The surface this binder covers is a patch of loops and helices where exposed aromatic rings sit among polar and charged side chains. It belongs to a Crinkler effector protein N-terminal domain-containing protein from Rhizophagus irregularis.

Target sequence: MDDEIMDDEIILNCIVKESPGTIFQVSINKKKSIYKLKKEIKKELSDAFQNIDPIGIKLWSVQLRQNDSRLTQLRNYSASEVDNLGKEAQYSTFEVGEYFNTNVRDNIHVIVQGRRISLQQLMNSE

Starting minibinder, 74 residues: MSEAERFIKNFENILKEEDSMFLMFITLAELLKLYPELRKKGIEFIEIAKKEGKEALKKGVKEILKEALEIEKQ

Predicted structure:
Amino acid sequence: MDDEIMDDEIILNCIVKESPGTIFQVSINKKKSIYKLKKEIKKELSDAFQNIDPIGIKLWSVQLRQNDSRLTQLRNYSASEVDNLGKEAQYSTFEVGEYFNTNVRDNIHVIVQGRRISLQQLMNSE
Amino acid sequence: MSEAERFIKNFENILKEEDSMFLMFITLAELLKLYPELRKKGIEFIEIAKKEGKEALKKGVKEILKEALEIEKQ
Repeated sequence: MDDEIMDDEIILNCIVKESPGTIFQVSINKKKSIYKLKKEIKKELSDAFQNIDPIGIKLWSVQLRQNDSRLTQLRNYSASEVDNLGKEAQYSTFEVGEYFNTNVRDNIHVIVQGRRISLQQLMNSE
Repeated sequence: MSEAERFIKNFENILKEEDSMFLMFITLAELLKLYPELRKKGIEFIEIAKKEGKEALKKGVKEILKEALEIEKQ
């Protein structure tokens, strides 16, 4: 008589755009929201990142080999250039599974960018 | 699958999450960006939810989703 959540746990290999030398893993149920994923990512990062509101974190779904030569330049990419590498997980209320897959286990699956917007800024047009 | 149908699919899942009320406000904000025609009504539901709480918000989001589907039939 428990919840009907299937065991859809996936392991996402993540890299931070601002410091691309570190690959880290986050485990999450793919039925959970992108917002939940952002919270889990924040938990895995340093204390400096701990002051960032999770809703302000941007995520891109990518499929990059860990030795992809573009990774060394990722800090210098604009958001539009990151959009060429993959697809932004645009809606924080959508399932992780709508944006991410781990069919290739050893790829980098997620590019993370922090410190973009607060909830107030998201809700304001300006 | 249409954008409105994708929001409907995901809506039931966020109701189960710890931050469900916050996620419902975010759902509404995301919907009002996609469907500018619904912004007045959406803002009215936000104001009602501030006074009446979580169940009013849930009803408002469901109503906005229904109207989004109707817009997409055009």

Every structure and outcome here is a computer's prediction, with nothing measured at the bench. Each candidate is compared with the working design, the best so far, and its replacements carry forward only where stated.

Problem: Does D19Q make a better, worse or equivalent binder?

Solution: A far worse one, by prediction. The binder's loop residue Asp19 rests against target Tyr35 and forms a salt bridge with target Lys39. Neutral glutamine keeps neither contact, and binder Glu17 also loses target Ser33, suggesting that the charge pair positions the whole loop.

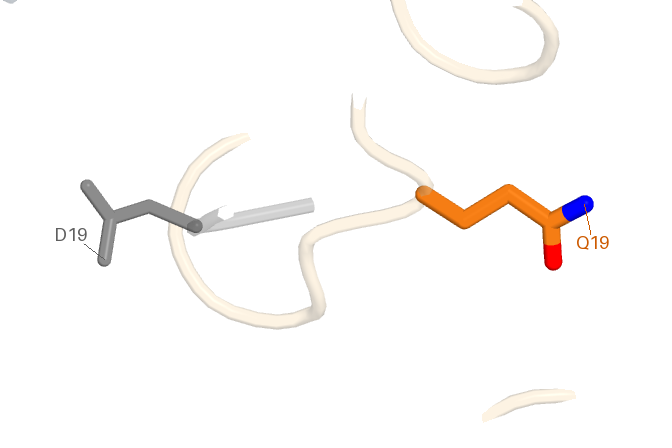
D19Q, with the old binder overlaid on the new pose: old side chain gray, new orange, and target residues, blue in other close-ups, too distant to draw. These views use one predicted model apiece and draw its polar contacts as dashes; a bond that most other predictions lack is treated as absent in the text.

Problem: Is E3R worse at binding than the working design?

Solution: Yes, it is predicted to be much worse. Glu3, on the binder's first helix, only grazes target Tyr91. The charge reversal leaves no reliable docking, which that faint contact does not explain.

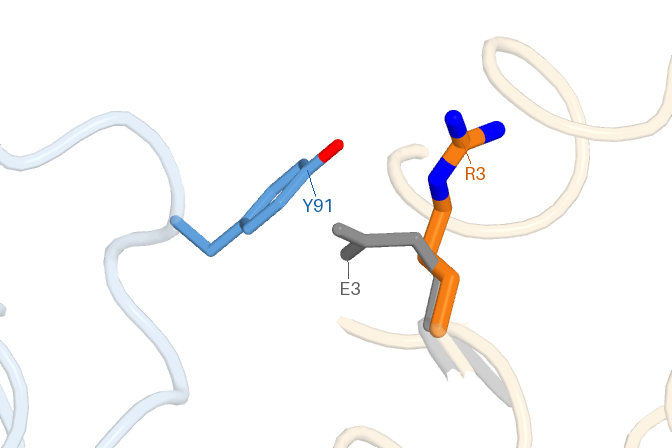
E3R on the earlier pose, with target Tyr91.

Problem: Is I14H a gain-of-affinity replacement?

Solution: No, predicted affinity falls sharply. Ile14, on the binder's first helix, packs against target Thr93. With histidine the binder's placement is uncertain, perhaps because a polar ring fits this spot poorly.

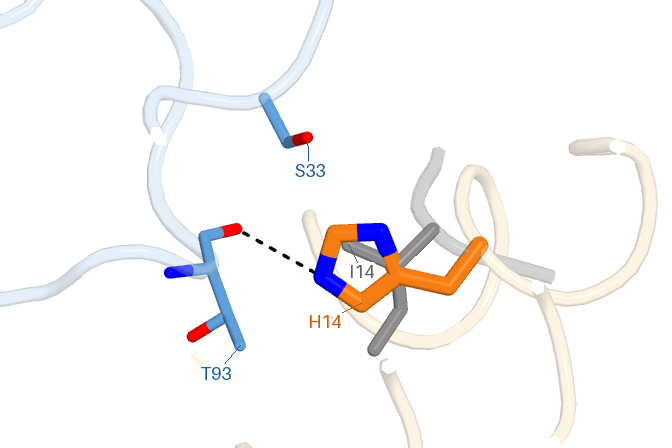
I14H with target Ser33 and Thr93.

Problem: Is F22M+E30N+K33V better, worse or the same for binding?

Solution: Far worse in the model, with no dependable complex. On the binder's second helix, Phe22 meets target Tyr35 and Leu119, while Lys33 has no steady partner. Binder Glu30 touches target Tyr91 and hydrogen-bonds to Thr93 and the Ser92 backbone. No single replacement can be blamed.

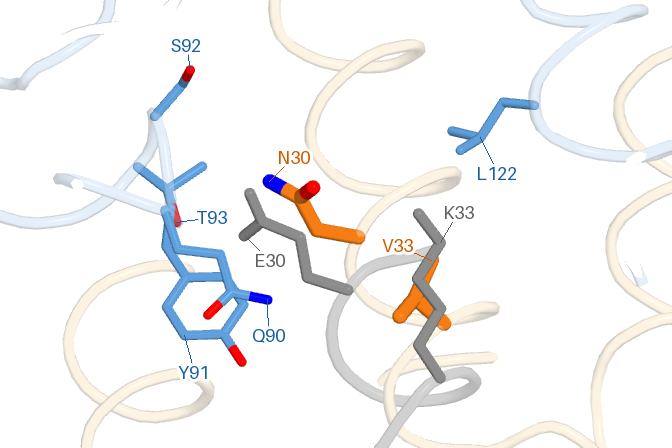
E30N and K33V with target Gln90 to Thr93 and Leu122.

Problem: Does E3L+R6M+I43Q weaken or strengthen the association?

Solution: It is predicted to strengthen it, and all three replacements join the working design. Leu3 packs against target Tyr91. Met6 keeps target Phe94, trades a salt bridge with Glu98 for packing, and removes a positive charge near target Lys87. Gln43, on the third helix, only brushes target Met123 and Glu126. Nonpolar packing and reduced repulsion may help, but their shares are unknown.

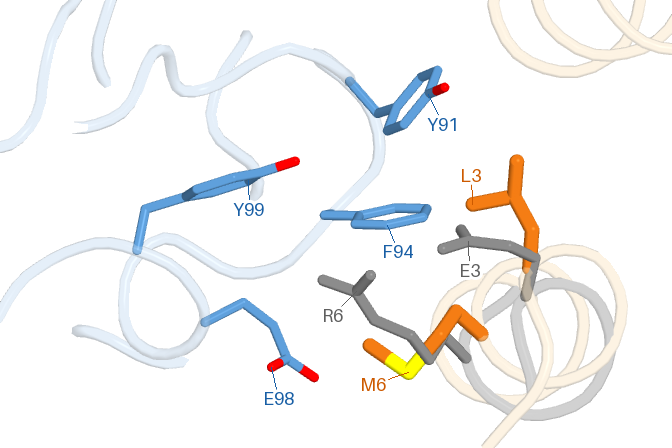
E3L and R6M with target Tyr91, Phe94, Glu98 and Tyr99.

Problem: How does R39H rate: better, worse or equivalent?

Solution: Equivalent in predicted binding. Arg39, on the binder's third helix, forms a salt bridge with target Glu126 that histidine loses, so this pair seems dispensable.

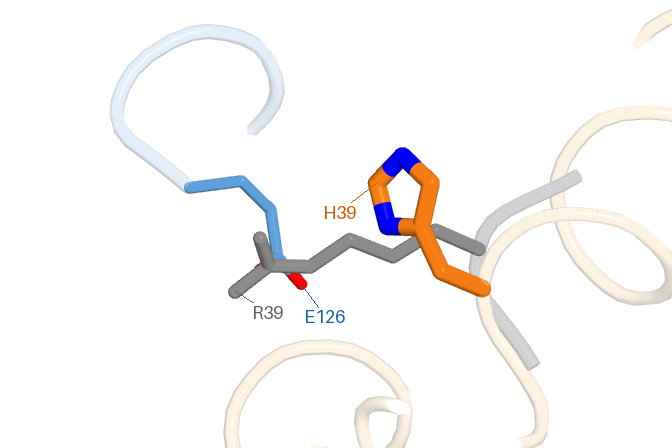
R39H with target Glu126.

Problem: Does E30G bind less well than the working design?

Solution: Yes, far less well in the prediction, which cannot place the binder confidently. Glycine has no side chain to reach target Tyr91, Ser92 or Thr93, and it may also loosen the helix.

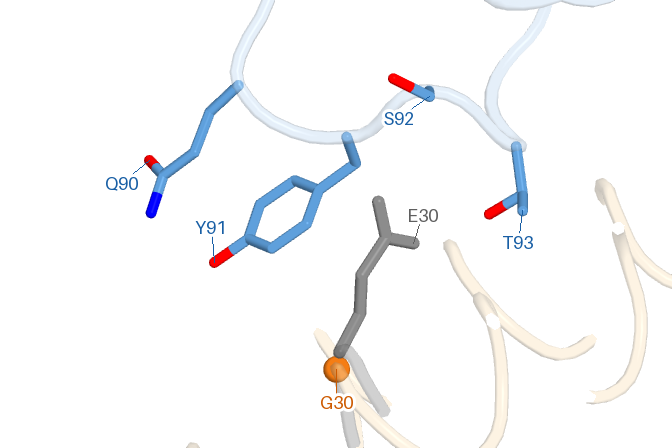
E30G with target Gln90 to Thr93.

Problem: Does F7A+L23F+I26T raise affinity?

Solution: No, computed affinity drops steeply, and no clear docking emerges. Beforehand, binder Phe7 lies against target Tyr91 and Phe94, binder Leu23 against Tyr35, and binder Ile26 against Tyr35, Ile55 and Thr93. Shrinking two side chains and enlarging another probably spoils the fit of the first two helices.

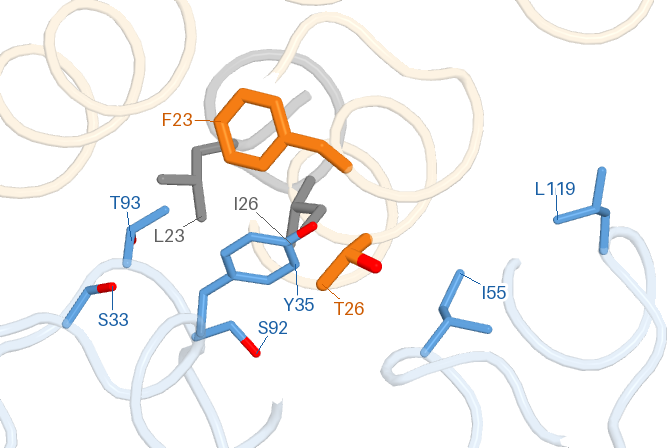
L23F and I26T with target residues including Tyr35, Ile55 and Thr93.

Problem: Is binding better, worse or the same with F7S+F22N+A29V?

Solution: Worse, as modelled. On the second helix, Asn22 adds a hydrogen bond to target Tyr35, and Val29 adds contact with target Met123. But Ser7 loses target Tyr91 and Phe94, and binder Lys9 and Asn10 lose their partners too. The first helix's losses appear to outweigh the gains.

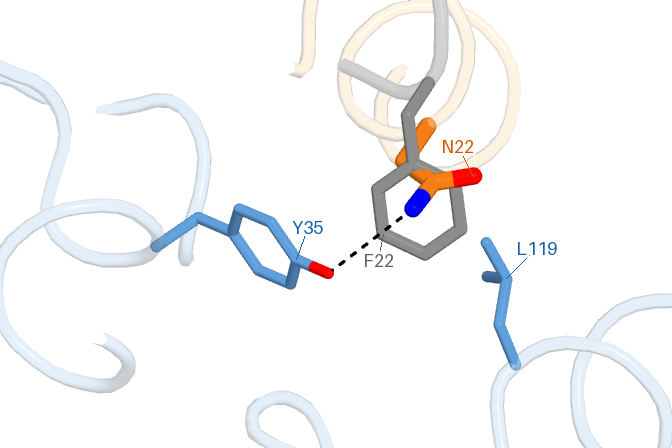
F22N with target Tyr35 and Leu119.

Problem: Does L3T give a better, worse or equivalent binder?

Solution: An equivalent one, by prediction. Threonine gives up leucine's packing against target Tyr91, which suggests Leu3 is not the main source of the earlier gain.

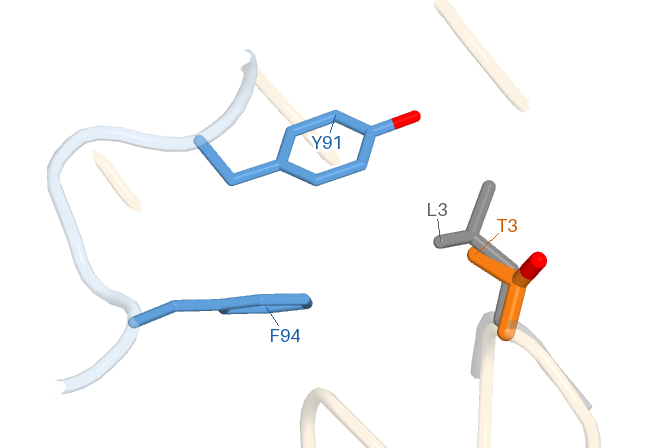
L3T with target Tyr91 and Phe94.

Problem: Is T27M worse at binding than the working design?

Solution: No, it is predicted to be better, and it is carried forward. Thr27, on the binder's second helix, scarcely reaches target Thr93. Methionine packs against it, and binder Glu30 now does too. The longer, flexible side chain plausibly fills spare room.

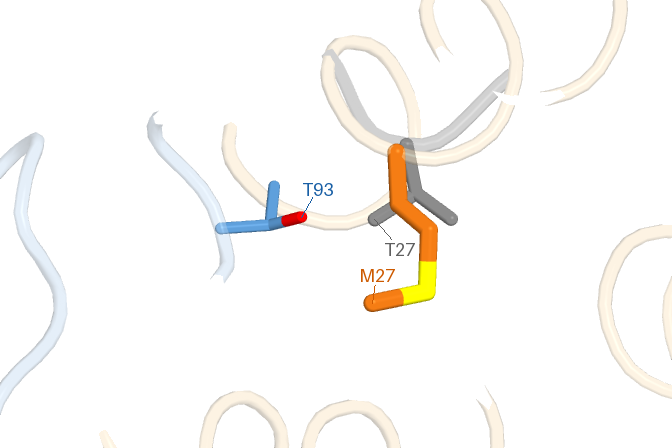
T27M with target Thr93.

Problem: Does F7V bring a gain in affinity?

Solution: No, it brings a large predicted loss. Valine keeps target Phe94 but loses Tyr91. It is still hydrophobic, so the reach of phenylalanine's ring seems to matter.

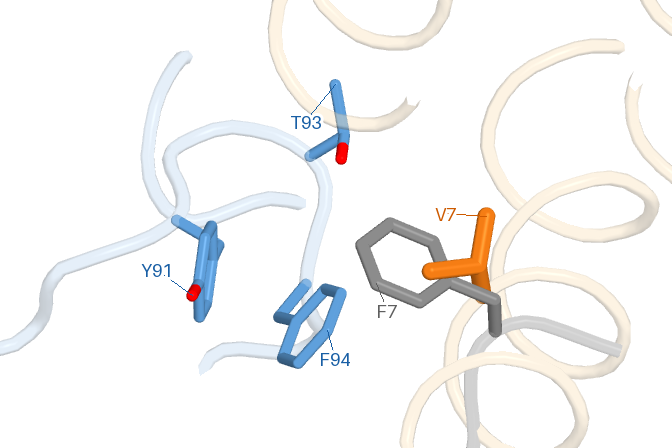
F7V with target Tyr91, Thr93 and Phe94.

Problem: Does K9L+F22Y+E30L bind better, worse or the same?

Solution: Much worse in the model, with no trustworthy placement. The leucines cannot form binder Lys9's salt bridge to target Glu98 or binder Glu30's hydrogen bonds, while Tyr22 adds a hydroxyl to the ring that meets target Tyr35. These effects cannot be separated.

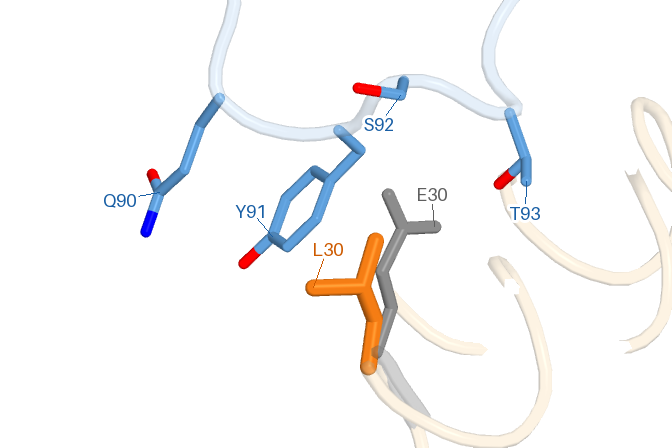
E30L on the earlier pose, with target Gln90 to Thr93.

Problem: Does N13R weaken or strengthen the association?

Solution: Neither, by prediction. Asn13, on the binder's first helix, hydrogen-bonds to target Glu95. Arginine forms a salt bridge there and a hydrogen bond to the target's Thr93 backbone, but binder Lys9 loses its bridge to Glu98, possibly cancelling the benefit.

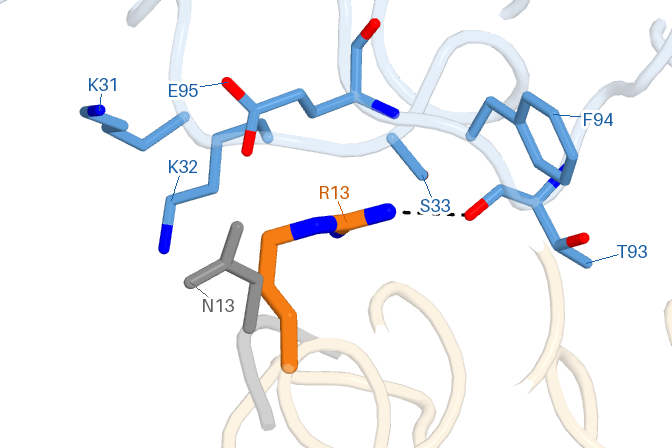
N13R with target residues including Thr93 and Glu95.

Problem: Is the N10T+E17W+E30Y candidate a better, worse or equivalent binder?

Solution: Far worse as computed, and its docking is unresolved. Binder Asn10, Glu17 and Glu30 hydrogen-bond to the target backbone at Glu95, Ser33 and Ser92, respectively. Such bonds need precise geometry, which a branched threonine and two bulky rings probably cannot supply.

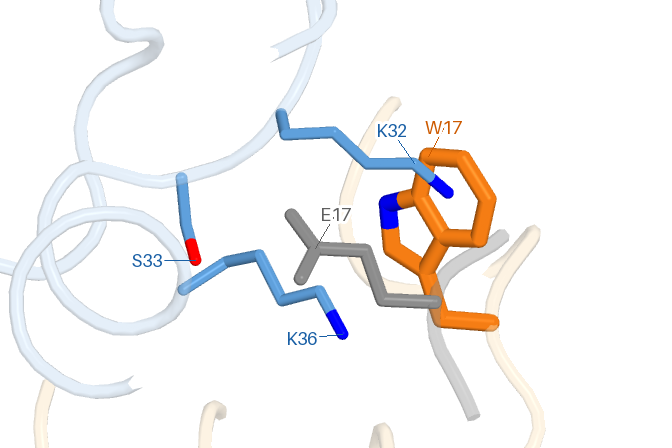
E17W on the earlier pose, with target Lys32, Ser33 and Lys36.

Problem: Does F7I+L23D+M27F bind less well than the working design?

Solution: Yes, predicted binding is far poorer, with no convincing complex. The binder loses its Phe7 ring, gains a charge where Leu23 meets target Tyr35, and gets a rigid ring where Met27 meets target Thr93. Any of these could contribute.

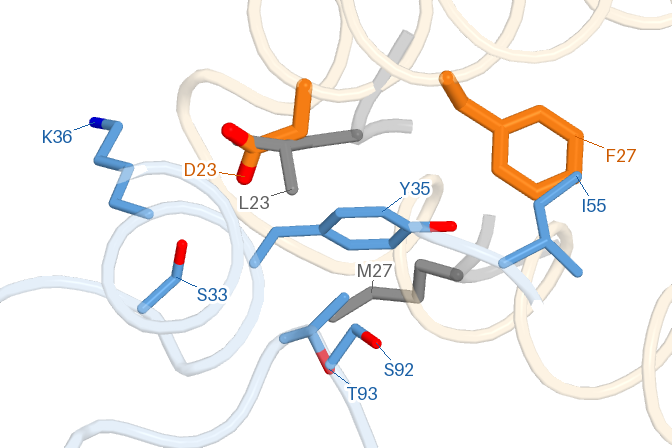
L23D and M27F with target residues including Tyr35 and Thr93.

Problem: Is E30I a gain-of-affinity replacement?

Solution: No, expected affinity falls greatly. Isoleucine still touches target Tyr91 but loses the Thr93 packing and the hydrogen bonds to Ser92 and Thr93. Binder Leu3 and Ile26 also slip off target Phe94 and Tyr35, respectively. Nonpolar bulk apparently cannot stand in for the carboxylate.

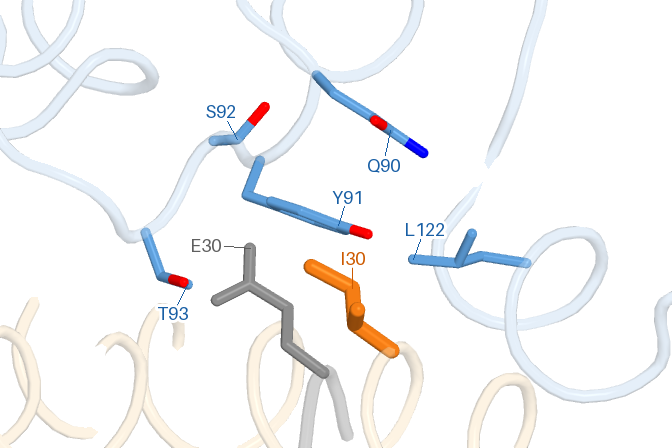
E30I with target Gln90 to Thr93 and Leu122.

The best design overall carries E3L+R6M+T27M+I43Q. It has a confidently modelled interface and is predicted to bind better than the start.

Final sequence: MSLAEMFIKNFENILKEEDSMFLMFIMLAELLKLYPELRKKGQEFIEIAKKEGKEALKKGVKEILKEALEIEKQ

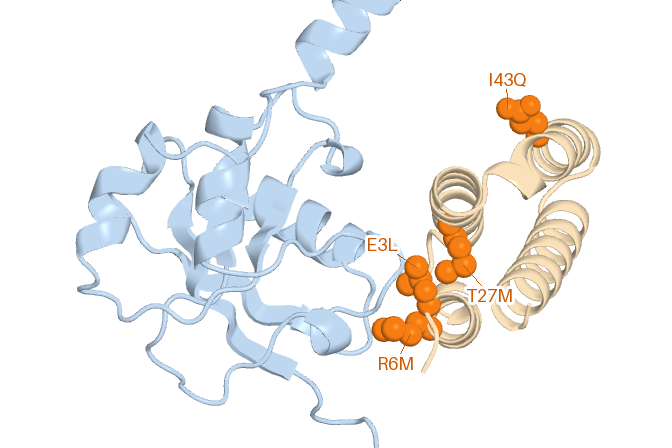
The final complex, with the target pale blue, the binder pale orange and side chains changed from the start as orange spheres.

The predictions favor a nonpolar binder face held in place by a few polar anchors. On the first helix, that means Phe7 spanning target Tyr91 and Phe94, with Met6 alongside and Ile14 against target Thr93. On the second, hydrophobic Phe22, Leu23 and Ile26 cover target Tyr35, though none is tested alone, and a long, flexible Met27 reaches Thr93.

The clearest anchors are acidic: binder Asp19 pairs with target Lys39, and binder Glu30 hydrogen-bonds to target Ser92 and Thr93. The binder tolerates threonine at 3, arginine at 13 and histidine at 39. The predictions argue against removing either acidic anchor, shrinking Phe7, or placing histidine at 14 or arginine at 3.